The starting design is an 89-residue helical minibinder that rests its first, third and fourth helices against the target, a DUF2218 domain-containing protein from Gammaproteobacteria.

Target sequence: MTADDKVKPFSLISAMTSEQKESNEFELADAETGLGENVREAIINTPKASMYLQKMCRHFTHRVPAHWNAQRGKVFFDMGWCFMTATEQELKVRCEAHSEAELEEILETLKRHFDRFALKDQLVLSWL

Starting binder: SEYEREIDEIFSEVFRLVKRGEEVDSDRAIERLKRILRENRDDLPEVIEIIRKFMKLFVRLFSAKELAKVYPLMSRIIRLLREVEDELQ

In silico complex, binder last:
Amino acid sequence: MTADDKVKPFSLISAMTSEQKESNEFELADAETGLGENVREAIINTPKASMYLQKMCRHFTHRVPAHWNAQRGKVFFDMGWCFMTATEQELKVRCEAHSEAELEEILETLKRHFDRFALKDQLVLSWL
Amino acid sequence: SEYEREIDEIFSEVFRLVKRGEEVDSDRAIERLKRILRENRDDLPEVIEIIRKFMKLFVRLFSAKELAKVYPLMSRIIRLLREVEDELQ
Repeated sequence: MTADDKVKPFSLISAMTSEQKESNEFELADAETGLGENVREAIINTPKASMYLQKMCRHFTHRVPAHWNAQRGKVFFDMGWCFMTATEQELKVRCEAHSEAELEEILETLKRHFDRFALKDQLVLSWL
Repeated sequence: SEYEREIDEIFSEVFRLVKRGEEVDSDRAIERLKRILRENRDDLPEVIEIIRKFMKLFVRLFSAKELAKVYPLMSRIIRLLREVEDELQ
């Protein structure tokens, strides 16, 4: 049926090109969680929030899917995901998982890496 | 290439379903990706890289709620690619 050729199926490659033309790199609206009870946050006060956000995302993108800019980051682990935001004074980290045990694995992994990266600044990540 | 088009088709299908709030058939998507990996062993590193590129697109383009919906599929793909890479060693 040649009539079907007039309706192009959606392609992610094409969607990338369109989004590049339209606007900004990230959609903000990530304040809501998908899982409710298996969520944890941390807040770190530092003027280096953006630097640490990018360092964390750059490290993890070698193992798992991640995407970031100077103010926002998303990291998708096997067992859940992590969203980060950075202002001039604050790094906020929000993690979500399907189960409590999986969440704890993500929390431990993020804390271990952040604390190592931030040794010289004497910063530690503490989960709320 | 033919596998790049096939992978695009799989991920595009999932993308549309998630954006519409419809259910994703994770088993079907995984079986199609497994077939592509089996059938293209001469180009396996490239196939893996293309699949990872599409997963990064999902992370970029989906909200937290949408990522939660696609989580079971994405988790299985991460494990599948890790297993395939281990076999290459």

Binder helices 1 and 3 gather F15, F54, L57 and F58 around target L12. Helix 3 also crosses target P65, while helix 4 lies along target F76, W81, F83 and the loop carrying D78. All structures and effects on binding here come from a prediction model, not from laboratory experiments. Each mutant is compared with the parent, the best design so far.

Problem: What happens when K56F replaces a flexible lysine in binder helix 3 with an aromatic ring?

Solution: The mutant ranks far lower and is dropped. Binder K56 lies against target P65, but with phenylalanine the model cannot place the binder reliably. The rigid ring may be hard to accommodate, though there are no dependable new contacts to check.

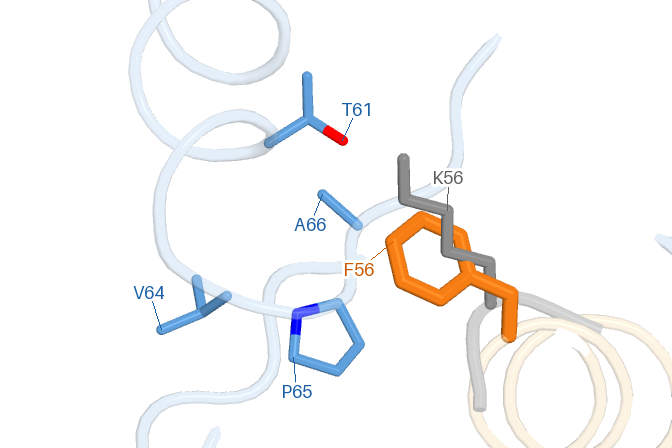
K56F is shown with the old side chain in gray, the new one in orange, and target T61, V64, P65 and A66 in blue. In every panel, a dashed line is a polar contact in that particular model; the text counts only contacts that most of the models share.

Problem: V59I adds a single carbon to a side chain in binder helix 3. Does it matter?

Solution: It is predicted to bind far worse, so valine stays. Binder V59 nestles among target P65, A66, K74 and F76, and its backbone hydrogen-bonds to K74. Isoleucine yields no convincing bound arrangement, suggesting a site with little spare room.

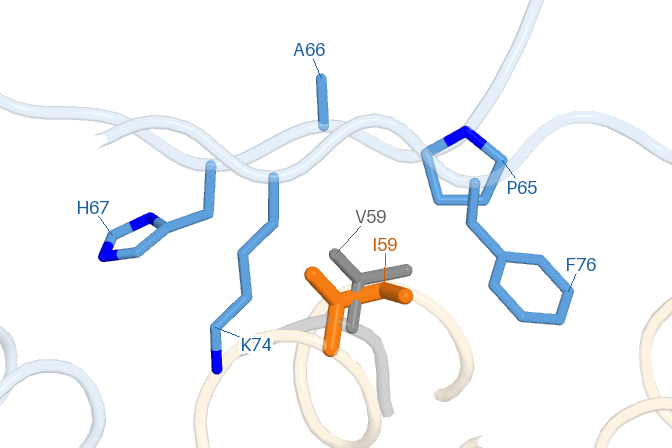
V59I is shown among target P65, A66, H67, K74 and F76.

Problem: How does R82W, exchanging charge for a broad ring in binder helix 4, fare?

Solution: It ranks far higher and becomes the parent. Arginine forms a salt bridge with target D78. Tryptophan gives that up, packs against target R63, V64 and D78, and hydrogen-bonds to the R63 backbone. Binder L67 also gains contact with target W81. A ring that both covers surface and donates a hydrogen bond probably offers more here than the charge pair.

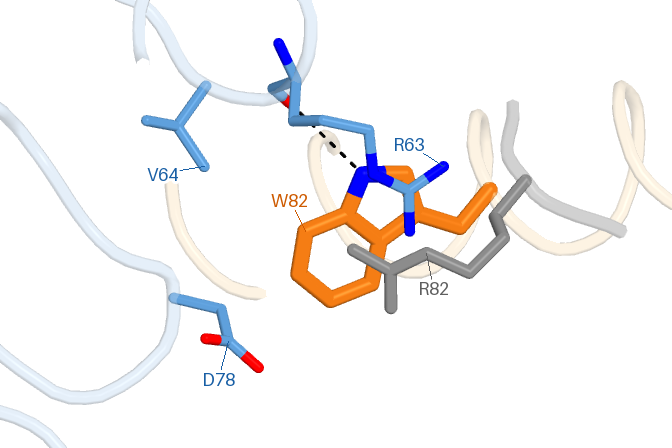
R82W appears beside target R63, V64 and D78.

Problem: F54V shrinks a hydrophobic residue in binder helix 3. What follows?

Solution: The mutant is less likely to bind, by the model, and is set aside. Phenylalanine touches target L12 and I13, whereas valine reaches only I13. Binder L67 and A68 also lose contact with target W81 and G34, respectively. Poorer coverage of L12 is a plausible cause.

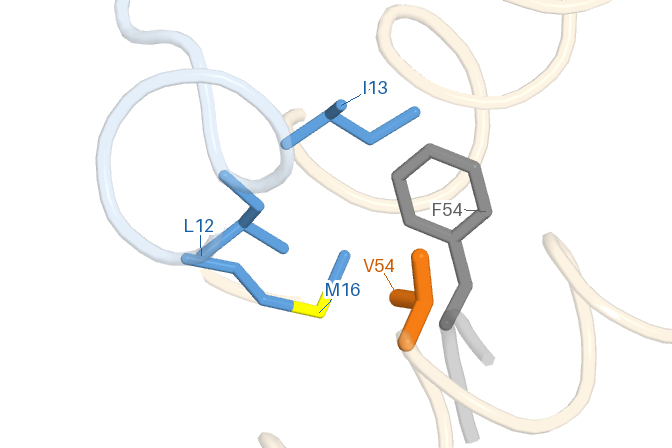
F54V is shown with target L12, I13 and M16.

Problem: Can leucine stand in for methionine in binder helix 4, as M74L?

Solution: This mutant ranks far lower, and methionine remains. Binder M74 rests on target F76, which leucine only grazes. Binder V59 loses target A66 and binder L67 loses target W81 and F83, although binder R60 gains a salt bridge to target E25. Methionine's longer, unbranched chain may help seat the surrounding interface.

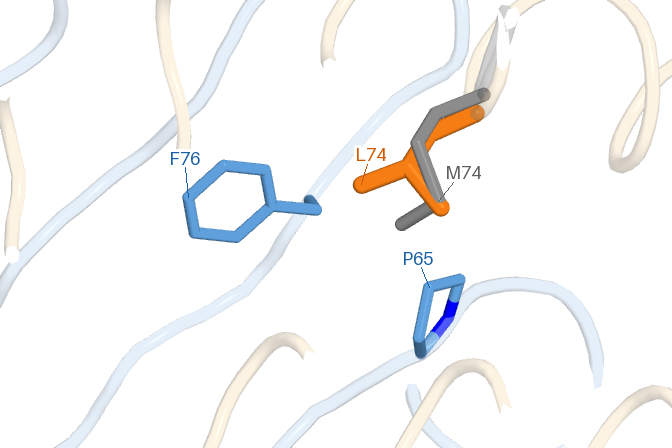
M74L appears near target P65 and F76.

Problem: What does S75K, placing a long, positive side chain on binder helix 4, do?

Solution: Predicted binding is about the same, so the parent stands. Serine hydrogen-bonds to the backbone of target D78. Lysine still touches D78 but trades that bond for a salt bridge with target E102, and the two effects may cancel.

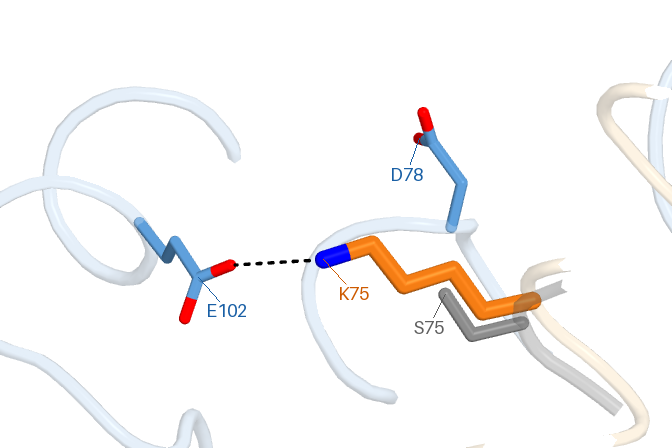
S75K is shown with target D78 and E102.

Problem: R60M removes a charge from binder helix 3. How does it compare?

Solution: It ranks about level and is not kept. Arginine touches target H67, pairs with E19 and hydrogen-bonds to Q20. Methionine keeps H67, meets target K21 and bonds through its backbone to target K74. Elsewhere, the binder gains a hydrogen bond to target N24 and loses some packing on F10, I13 and M16. Arginine's polar contacts appear replaceable.

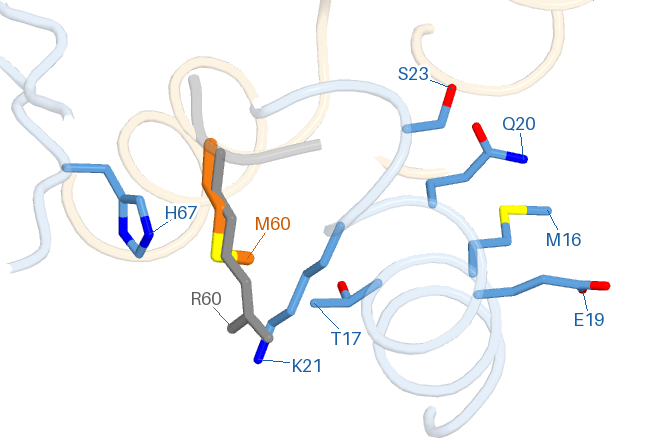
R60M appears with target E19, Q20, K21 and H67.

Problem: What comes of Y71H, which puts a smaller ring in binder helix 4?

Solution: The mutant is predicted to bind better, and Y71H joins R82W in the parent. Both rings touch target F76, M79, G80 and H98, but histidine adds W81 and gives up packing on L35 and D78. Hydrogen bonds to the target backbone shift from D78, M79 and G80 to F77, D78 and G80. The compact ring and its nitrogens may suit this loop better, even though the binder sheds some packing elsewhere.

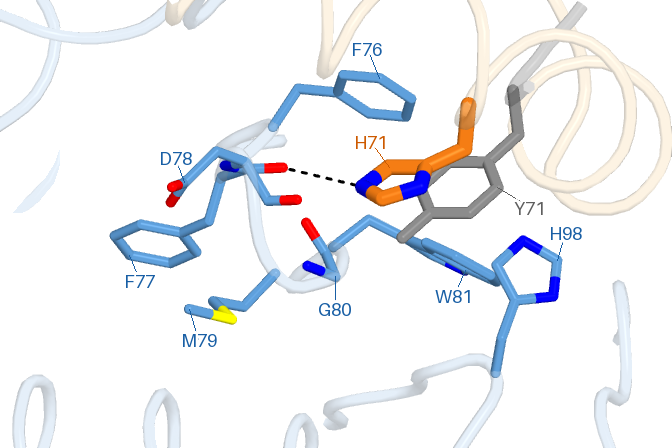
Y71H is shown against target F76 through W81 and H98.

Problem: Does R60M behave differently now that the binder carries H71?

Solution: The ranking again hardly moves, and arginine stays. In this parent it touches target F26 and H67, while methionine holds only H67. Arginine's partners vary between parents, which suggests that it is loosely anchored.

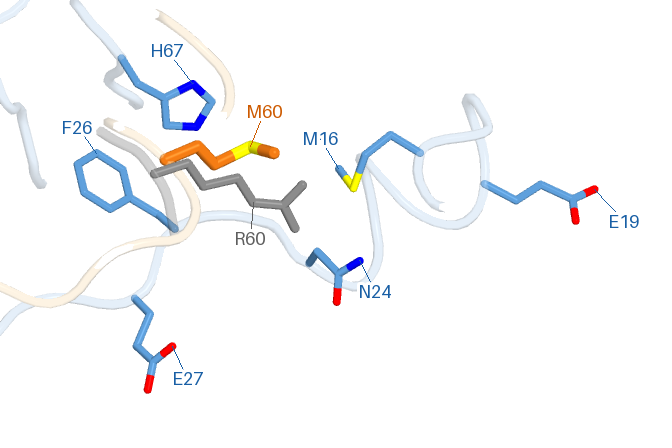
R60M is shown near target E19, N24, F26 and H67.

Problem: K56V puts a short, branched residue in binder helix 3. What is the effect?

Solution: The mutant is about as likely to bind, by the model, and is not adopted. Valine preserves the contact with target P65. Binder R52 gains a hydrogen bond to the target R63 backbone, while binder V59 loses target A66. The K56F result therefore probably reflects the ring's bulk more than the missing charge.

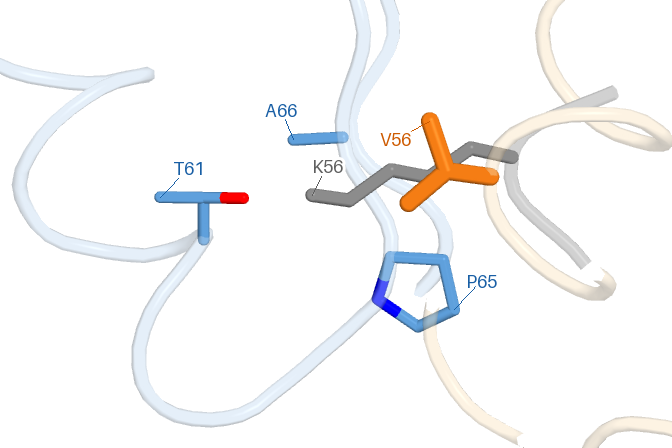
K56V appears beside target T61, P65 and A66.

Problem: What if A68G strips a methyl group from binder helix 4?

Solution: It ranks much the same, leaving the parent in place. Alanine's packing on target W81 gives way to a hydrogen bond from the glycine backbone to target H98, apparently an even exchange.

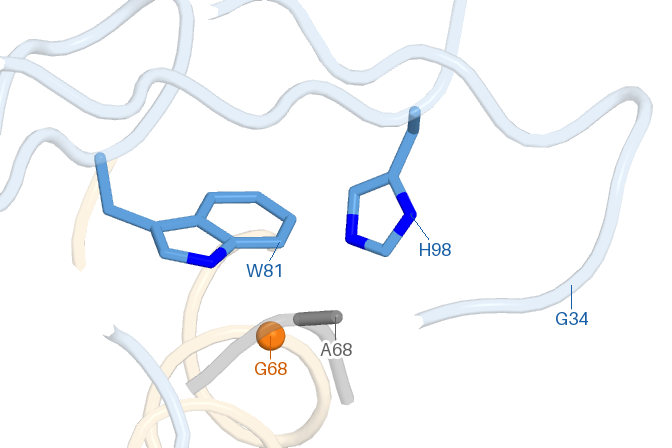
A68G is shown with target G34, W81 and H98.

Problem: E4M makes the start of binder helix 1 more hydrophobic. How does the model respond?

Solution: Predicted binding scarcely changes, and glutamate is retained. It lies against target I13, whereas methionine just brushes target P9, and binder F54 also loses I13. A hydrophobic chain presumably adds little when it covers so little surface.

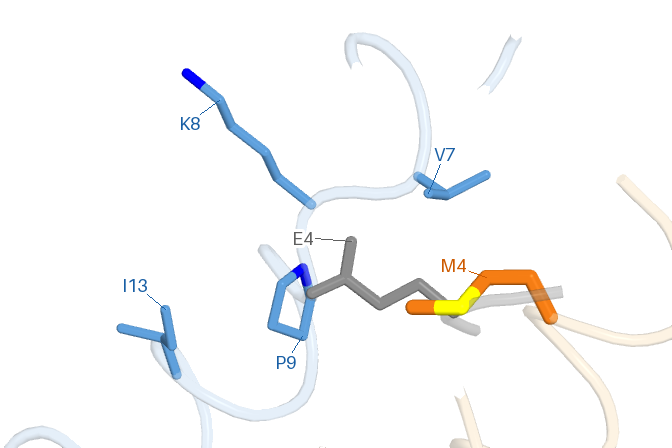
E4M appears near target V7, K8, P9 and I13.

Problem: How does L67F, enlarging a hydrophobic residue in binder helix 4, turn out?

Solution: It roughly ties with the parent, which stays. Phenylalanine keeps leucine's contacts with target F76 and F83 and adds K74 and W81. Binder V70 and I78 also reach target F76, while binder D8 loses target I13. The contacts do not explain why the extra packing brings no gain.

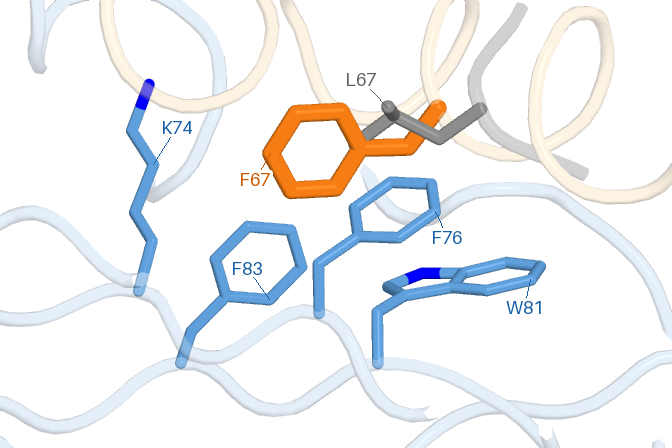
L67F is shown among target K74, F76, W81 and F83.

Problem: A64S adds a hydroxyl early in binder helix 4. Does the ranking move?

Solution: It holds about steady, so alanine remains. Serine preserves the contact with target F83, touches E32 and hydrogen-bonds to E96. The new bond may only repay the cost of taking those polar groups out of water.

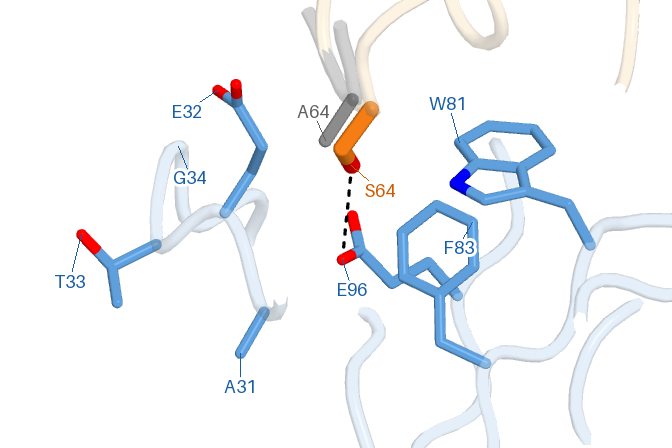
A64S appears with target E32, W81, F83 and E96.

Problem: What does R60K, swapping one positive residue for another in binder helix 3, bring?

Solution: The mutant is predicted to bind about equally well and is not carried forward. Lysine keeps target H67, loses F26 and bonds through its backbone to target K74. As with methionine, the position seems tolerant of another long, flexible chain.

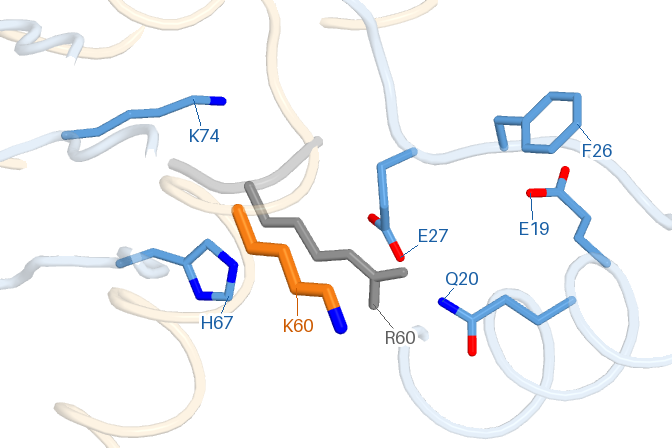
R60K is shown near target E19, F26, H67 and K74.

Problem: S75N replaces a hydroxyl with an amide in binder helix 4. What is the result?

Solution: It ranks far lower, and serine stays. Both residues touch target D78 and hydrogen-bond to its backbone, so the contacts leave the drop unexplained. Size alone is an unlikely cause, since the earlier parent tolerates lysine here.

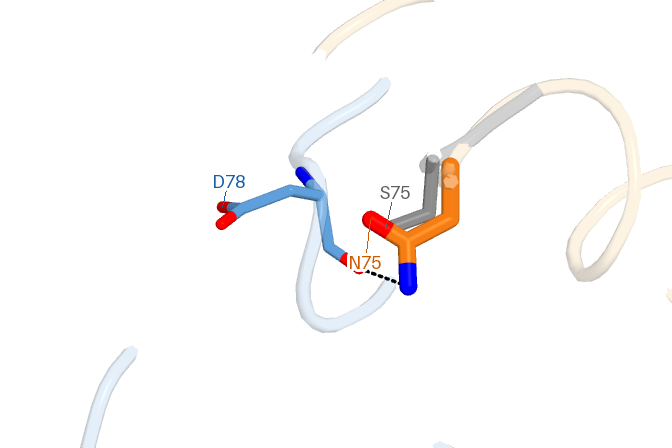
S75N appears beside target D78.

The best design carries R82W and Y71H. It is predicted to bind far better than the start, with a confidently modelled interface.

Final binder: SEYEREIDEIFSEVFRLVKRGEEVDSDRAIERLKRILRENRDDLPEVIEIIRKFMKLFVRLFSAKELAKVHPLMSRIIRLLWEVEDELQ

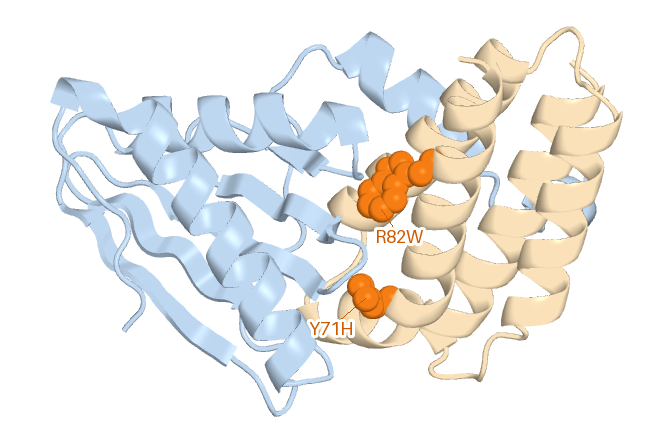
The final complex shows the target in pale blue and the binder in pale orange, with binder H71 and W82 as orange spheres.

The predictions favor rings that both pack against this target and hydrogen-bond to its backbone: tryptophan at binder position 82 beside target R63, and histidine at 71 along target F77 to G80. They also favor closely fitted hydrophobic residues, with binder F54 on target L12 and I13, binder V59 between target P65 and F76, and binder M74 on target F76. Serine suits binder position 75, beside target D78.

Binder positions 4, 60, 64, 67 and 68 accept the substitutions tried without clear benefit, so extra contacts alone are a poor guide. In the binder, the predictions argue against phenylalanine at 56, a small side chain at 54, and the seemingly mild swaps V59I, M74L and S75N.